The target is the ribonuclease P protein component from Derxia: MKRVCALVGPTAFSAVMKRRRAGGSSHFDLFVLAASDRLVIESDTAVPPDWRLGCVIGRKAVRRAVDRNLARRIVREALRAAIDRGLKPGDYVFRARRELGPDSVKARKGPDRASFRRAMREEVDQLLVRHCRVSAPAAVAG

The starting binder is a nanobody, numbered sequentially along its chain: QVQLQESGGGLVQAGGSLRLSCAASGNIFRDYPMGWYRQAPGKEREFVAAINKSGNTLYADSVKGRFTISRDNAKNTVYLQMNSLKPEDTAVYYCASGYRRYWGQGTQVTVSS

Modelled complex:
């Protein structure tokens, strides 16, 4: 079963975030540590999950807790969808770059909330595209 | 279908050397770090060495300076060079990928005193 687990602990976050930024968008930086490059001494631990997700979404970037939780959910959902599209195994950390708070349409209901969710999701999806396995290189060659 | 196959185990005198090999399927070799574990009778399986795709290595303290892990990406093969062997190195040695995710069948290494 394909599973996304939380990235836990400052050592695990540091291992991912010390790498060069893998991508950026209006609201996020993405950091990636490929599973092939993971290297930790394992004494008796369980098998590491193929995909681990970390989010760095602090009060300075996103004032309201509900908005931070929404961003985390969008990121998690986007990662799960990317796995279905062949996302390479590894540790993925999204760091919020901008205020996602109350001056946006996030607090509104109905169409405004849906539009915000869609834009946020597209942004995250774009960051993940190049980390998926290429299934059809014909677009490059043809 | 997915396979890790060890070879090179055997009987060796203390102070001697032995080289283990592990052939891996290409997707496993490409996507995960490779490593070696060992299990002596009546003991838990323990970490020996690991190597990631970039070639960075880690070793258990008990084998540092004596064992060397390496990889040949063209052959999808990982090696364990074991020097200055001691009777306490006697164990079944397992090739592994993704830490404890994928395992070979193991190869016996016996170090006589």
């Amino acid at each position: 079963m394909k599973r996304v687990c939380a990235l836990v602990g400052p050592t695990a976050f540091s291992a991912v975030m010390k790498r060069r930024r893998a991508g950026g968008s209006s609201h996020f930086d993405l950091f990636v540590l490929a599973a092939s490059d993971r290297l930790v001494i394992e004494s008796d631990t369980a098998v590491p999950p193929d995909w681990r997700l970390g989010c760095v979404i602090g009060r300075k970037a996103v004032r309201r807790a509900v908005d931070r939780n929404l961003a985390r959910r969008i990121v998690r959902e986007a990662l799960r969808a990317a796995i279905d599209r062949g996302l390479k195994p590894g540790d993925y950390v999204f760091r919020a770059r901008r205020e996602l708070g109350p001056d946006s349409v996030k607090a509104r209901k109905g169409p405004d909330r849906a539009s915000f969710r869609r834009a946020m999701r597209e942004e995250v999806d774009q960051l993940l595209v190049r980390h998926c396995r290429v299934s059809a290189p014909a677009a490059v060659a043809g | 279908q997915v396979q890790l196959q060890e070879s090179g185990g055997g009987l060796v005198q203390a102070g001697g050397s032995l080289r283990l090999s592990c052939a891996a399927s290409g997707n496993i070799f490409r996507d995960y770090p490779m490593g070696w574990y060992r299990q002596a009778p009546g003991k838990e399986r323990e970490f020996v060495a690991a190597i990631n795709k970039s070639g960075n290595t880690l070793y258990a303290d008990s084998v540092k300076g004596r064992f060397t892990i390496s990889r040949d990406n063209a052959k999808n093969t990982v090696y364990l060079q074991m020097n200055s062997l001691k009777p306490e190195d006697t164990a079944v040695y397992y090739c592994a990928s993704g830490y404890r995710r994928y395992w070979g069948q193991g190869t016996q290494v016996t170090v006589s005193s």

All structures and binding effects described here are computed predictions, not measurements.

## Step 1: P33→N

What happens to binding if we go with P33→N in the binder's CDR1?

Prediction: It improves greatly. Proline rests against target S36, but has no backbone NH to donate. Asparagine makes a backbone-to-backbone hydrogen bond with target A35 and also bonds to the backbone of target R38, which plausibly explains the gain. Elsewhere, binder D31 gains contact with target P89, while binder Y99 loses its own bond to the R38 backbone. This design becomes the incumbent.

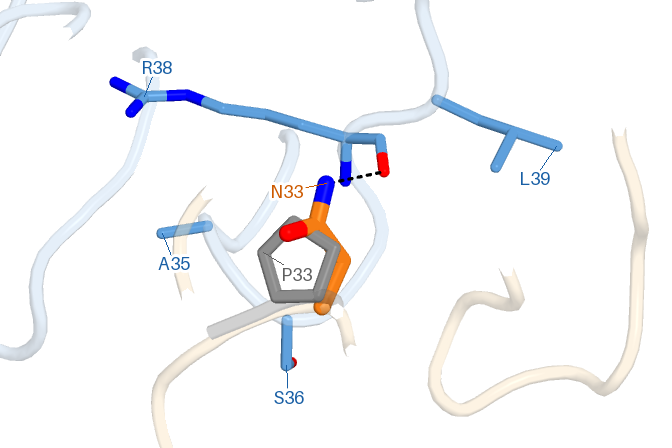
P33→N with target A35, S36, R38 and L39, showing the old side chain in gray, the new in orange and target residues in blue. Only one of the repeated predictions is pictured each time, with dashes for its possible hydrogen bonds; some don't hold up in repeat predictions, and the text doesn't count them.

## Step 2: D31→E and R101→K

Would D31→E in CDR1, together with R101→K in CDR3, be considered affinity-maturing?

Prediction: Yes, the pair matures affinity. The longer E31 keeps the backbone bond with target S36, the contact with P89 and the salt bridge to R133, and now also lies against R133. Binder K101 keeps the salt bridge to target D50, but gives up arginine's packing against V47 and D50 and its bond to the P48 backbone. Neither mutation can be credited alone, and both are carried forward.

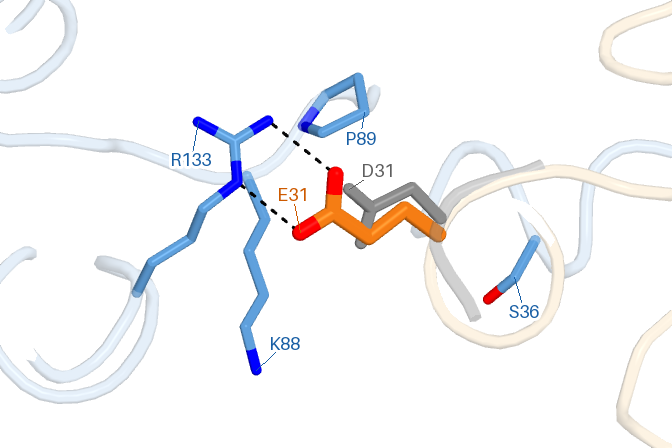
D31→E with target S36, K88, P89 and R133.

## Step 3: E31→Y

What impact does E31→Y in CDR1 have on binding strength?

Prediction: Binding strength decreases sharply. Tyrosine retains the backbone bond with target S36 and lies against K88, P89 and R133, but the salt bridge to R133 is gone. Beside these basic target residues, a neutral ring seems a poor substitute for a negative charge. E31 stays.

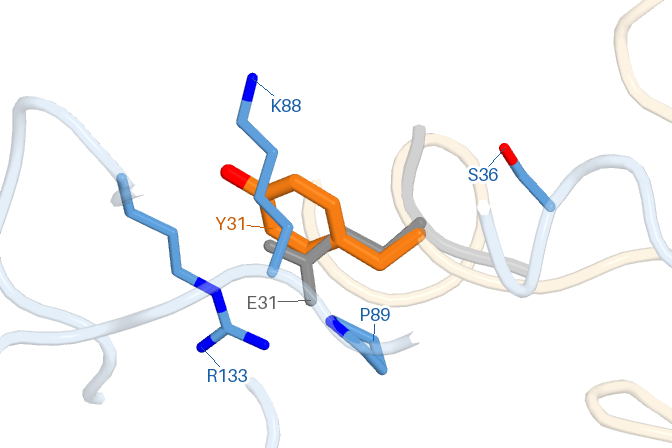
E31→Y with target S36, K88, P89 and R133.

## Step 4: E31→D and N33→A

What happens if we make two CDR1 mutations, E31→D and N33→A?

Prediction: Binding gets much weaker. D31 still bonds to target S36 and pairs with R133, though it loses the packing against R133. Binder A33 only grazes target A35, S36 and R38, without asparagine's hydrogen bonds. Since D31 is tolerated in step 1, alanine is the likelier cause, although it is not tested alone. The incumbent stands.

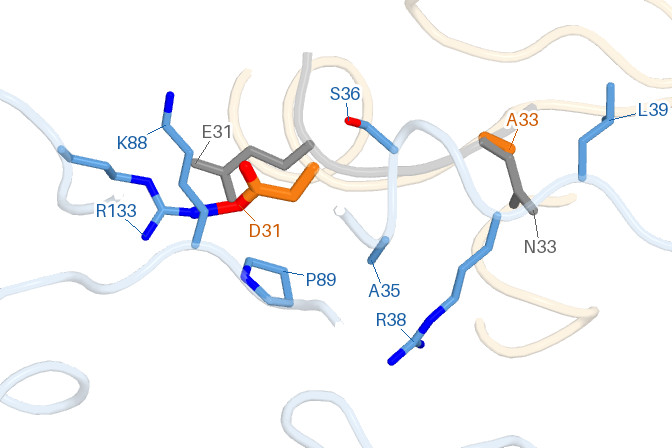
E31→D and N33→A with target A35, S36, R38, P89 and R133.

## Step 5: Y32→S and R100→Y

Would Y32→S in CDR1 with R100→Y in CDR3 mature affinity?

Prediction: No, it erodes affinity severely. In the incumbent, Y32 sits against target A35, D50 and P89 and hydrogen-bonds to D50, while R100 forms a salt bridge with target D44. The variant cannot be placed reliably on the target, so its contacts are unknown. Losing the ring at 32, the charge at 100 or both could be responsible. Neither mutation is kept.

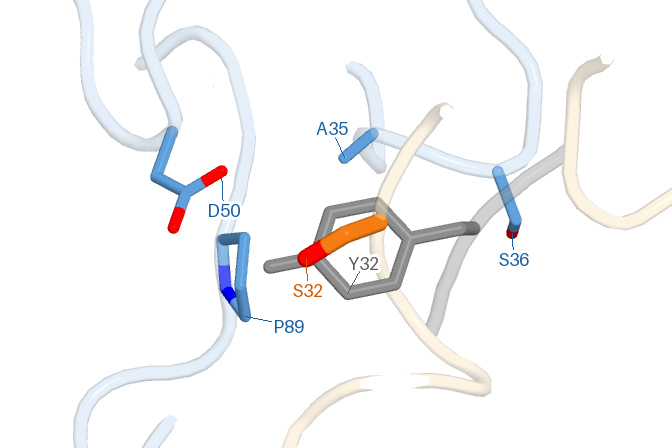
Y32→S with target A35, S36, D50 and P89.

## Step 6: N33→L and K101→R

How do N33→L in CDR1 and K101→R in CDR3 affect binding strength?

Prediction: Binding strength falls steeply. No trustworthy model of this complex emerges. Arginine at 101 already pairs with target D50 in earlier designs, so suspicion falls on leucine. It is about the size of asparagine, but its side chain cannot hydrogen-bond to the target backbone around A35 and R38. The incumbent keeps N33 and K101.

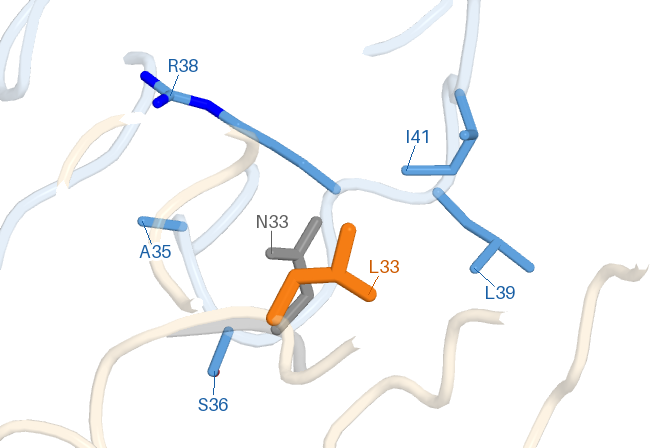
N33→L with target A35, S36, R38, L39 and I41.

## Step 7: L58→I

What happens to binding if we go with L58→I in CDR2?

Prediction: Nothing really; it's roughly unchanged. Both isomers lie against target L39, V40 and I41. This hydrophobic stretch appears to accept either branching pattern. With no gain expected, L58 stays.

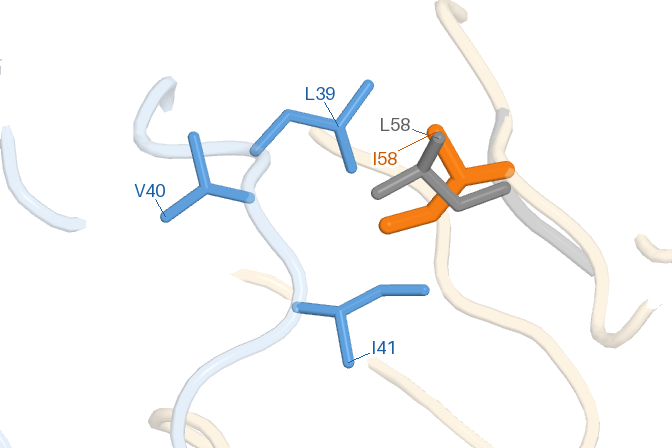
L58→I with target L39, V40 and I41.

## Step 8: Y32→F and R100→I

Would Y32→F in CDR1 plus R100→I in CDR3 count as affinity-maturing?

Prediction: No, affinity erodes badly. Phenylalanine keeps the ring but lacks the hydroxyl for bonding to target D50, and isoleucine cannot form a salt bridge with target D44. Either loss could matter, but the variant's placement is uncertain and the two effects cannot be separated. Both mutations are dropped.

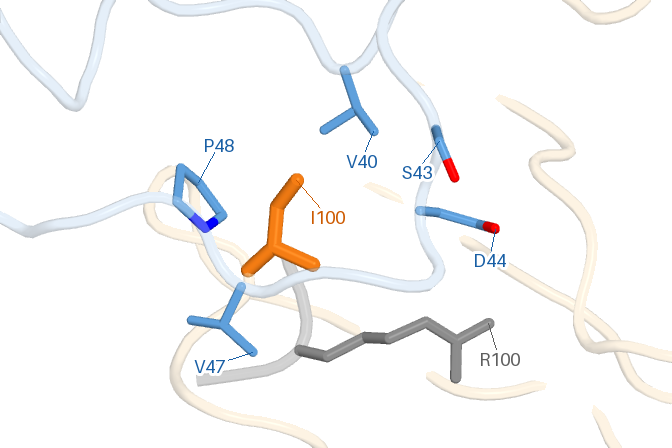
R100→I with target V40, S43, D44, V47 and P48.

## Step 9: Y32→R and L58→I

What is the impact of Y32→R in CDR1 combined with L58→I in CDR2?

Prediction: Binding strength decreases greatly. Because L58→I is about neutral alone, Y32→R is the probable cause. There is no dependable structure to inspect, but a positive charge near target D50 apparently cannot replace a ring that also fits against A35 and P89. The incumbent is unchanged.

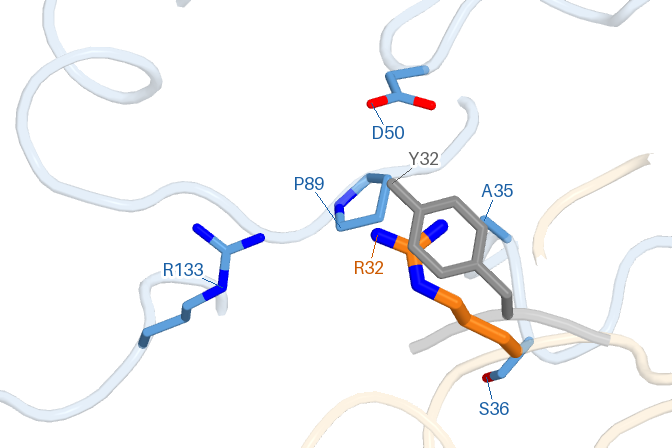
Y32→R laid onto the incumbent's pose, with target A35, S36, D50, P89 and R133.

## Step 10: R30→S and Y99→F

What happens to binding with R30→S in CDR1 and Y99→F in CDR3?

Prediction: It improves. Binder R30 has a backbone hydrogen bond to target S36, which S30 merely brushes. Binder F99 gives up tyrosine's bonds to the backbone of target L39 and V40 and its contact with E42. It still lies against target R38, V40 and P48, and adds packing against L39 and I41. Elsewhere, binder R100 gains contact with target T45, while binder N52 and L58 lose contact with target L39 and V40, respectively.

A fully nonpolar ring may suit this largely hydrophobic patch, though neither mutation is isolated. Both enter the incumbent.

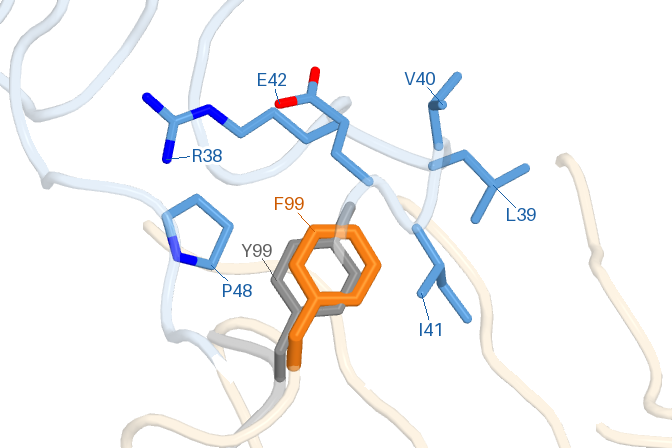
Y99→F with target R38, L39, V40, I41, E42 and P48.

## Step 11: S54→H and K101→I

Would S54→H in CDR2 with K101→I in CDR3 be an affinity-maturing change?

Prediction: No, it erodes affinity heavily. The incumbent's S54 hydrogen-bonds to target D37 through both backbone and side chain, and its K101 touches target V47 and pairs with D50. Histidine may crowd D37, and isoleucine removes the charge. Both explanations are conjecture, as the variant has no reliable binding mode. Neither mutation is retained.

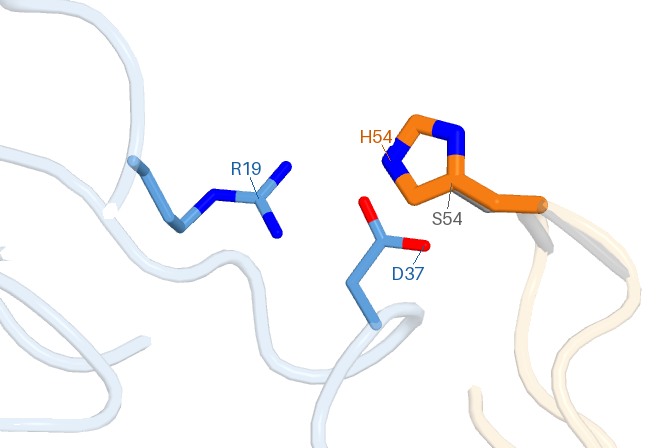
S54→H laid onto the incumbent's pose, with target R19 and D37.

## Step 12: E31→F and R100→K

What do E31→F in CDR1 and R100→K in CDR3 do to binding strength?

Prediction: Binding strength drops sharply. Like tyrosine in step 3, F31 keeps the backbone bond with target S36 and touches K88, P89 and R133, but forfeits the salt bridge. Binder K100 keeps the bond to the target D44 backbone while losing arginine's packing against D44 and T45. The parallel with step 3 points to the missing acid, though lysine may contribute. The incumbent holds.

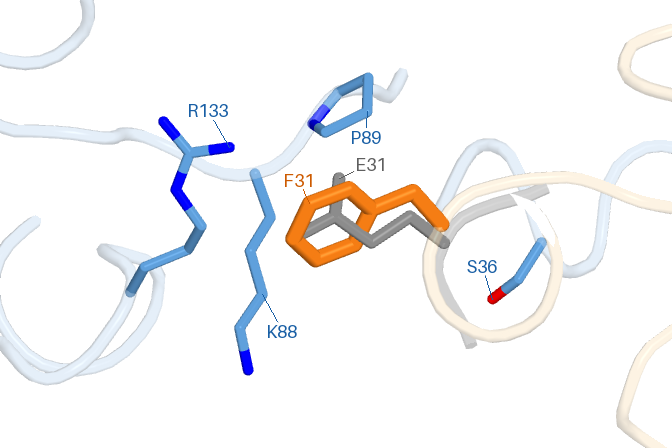
E31→F with target S36, K88, P89 and R133.

## Step 13: Y32→K

What happens to binding if we go with Y32→K in CDR1?

Prediction: Binding gets far weaker. Lysine could in principle pair with target D50, yet the complex can no longer be modelled with confidence. This single mutation suggests that the site needs what tyrosine offers: a flat ring against target A35 and P89, a well-placed hydrogen bond to D50, or both. Y32 stays.

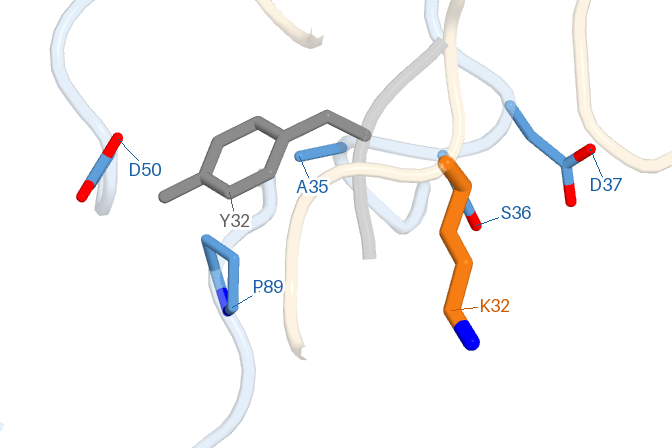
Y32→K laid onto the incumbent's pose, with target A35, S36, D37, D50 and P89.

## Step 14: S30→A and S54→E

Would S30→A in CDR1 together with S54→E in CDR2 mature affinity?

Prediction: No, affinity erodes greatly. The variant's contacts cannot be read reliably, but the incumbent's S30 hardly engages target S36, whereas its S54 bonds to target D37. Glutamate would replace a small hydrogen-bond donor with a larger acid next to another acid, making it the likelier cause. Both serines remain.

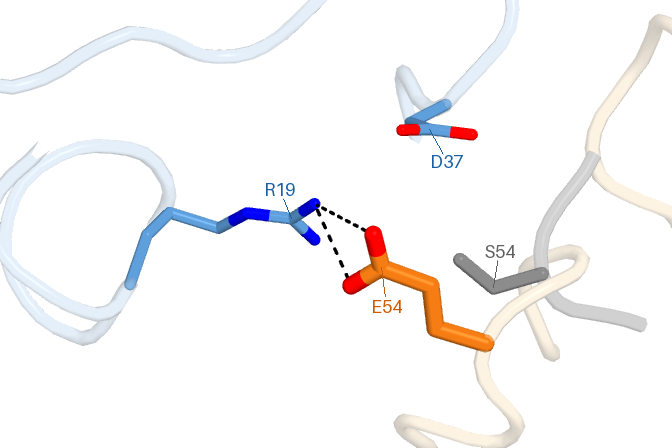
S54→E with target R19 and D37.

## Step 15: T57→W

What impact does T57→W in CDR2 have on binding strength?

Prediction: Binding strength is essentially unaffected. Threonine and tryptophan both only skim target L39, so the added bulk seems to find little to engage. T57 stays.

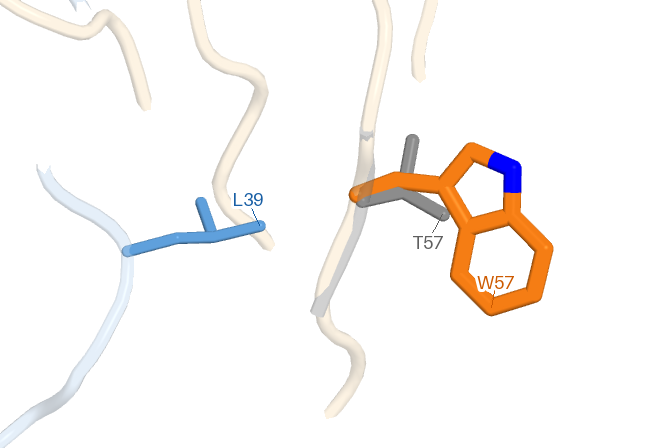
T57→W with target L39.

## What this target wants

The best design overall comes from step 10 and carries R30→S, D31→E, P33→N, Y99→F and R101→K. It has a confidently modelled interface and is predicted to bind far better than the starting nanobody.

Its sequence is: QVQLQESGGGLVQAGGSLRLSCAASGNIFSEYNMGWYRQAPGKEREFVAAINKSGNTLYADSVKGRFTISRDNAKNTVYLQMNSLKPEDTAVYYCASGFRKYWGQGTQVTVSS

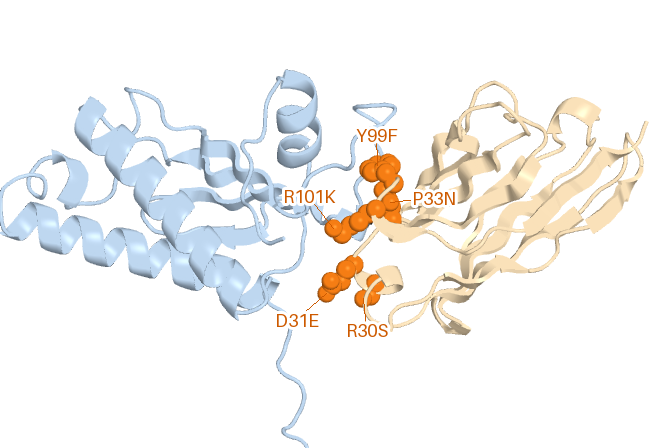
The whole final complex, with the target in pale blue, the binder in pale orange and side chains that differ from the start as orange spheres.

The predictions favor a binder that hydrogen-bonds along target A35 to R38. Asparagine at binder position 33 gives the only gain traced to a single mutation. The backbones of binder E31 and K53 hold target S36, while binder N52 and the small, polar S54 hold target D37.

Around this stretch, they favor matched polar partners: an acid at binder 31 for target R133, tyrosine at 32 and a positive charge at 101 for target D50, and arginine at 100 beside target D44. The evidence at 100 and 101 comes only from paired mutations. The target's hydrophobic L39, V40, I41 and P48 are covered by binder F99, framework F47 and L58, where isoleucine does about as well.

The predictions argue against aromatics at 31 and against replacing Y32, even with a charge that complements target D50. More tentatively, they disfavor nonpolar side chains at 33 and bulky or acidic ones at 54. Extra bulk at the peripheral position 57 offers no expected benefit.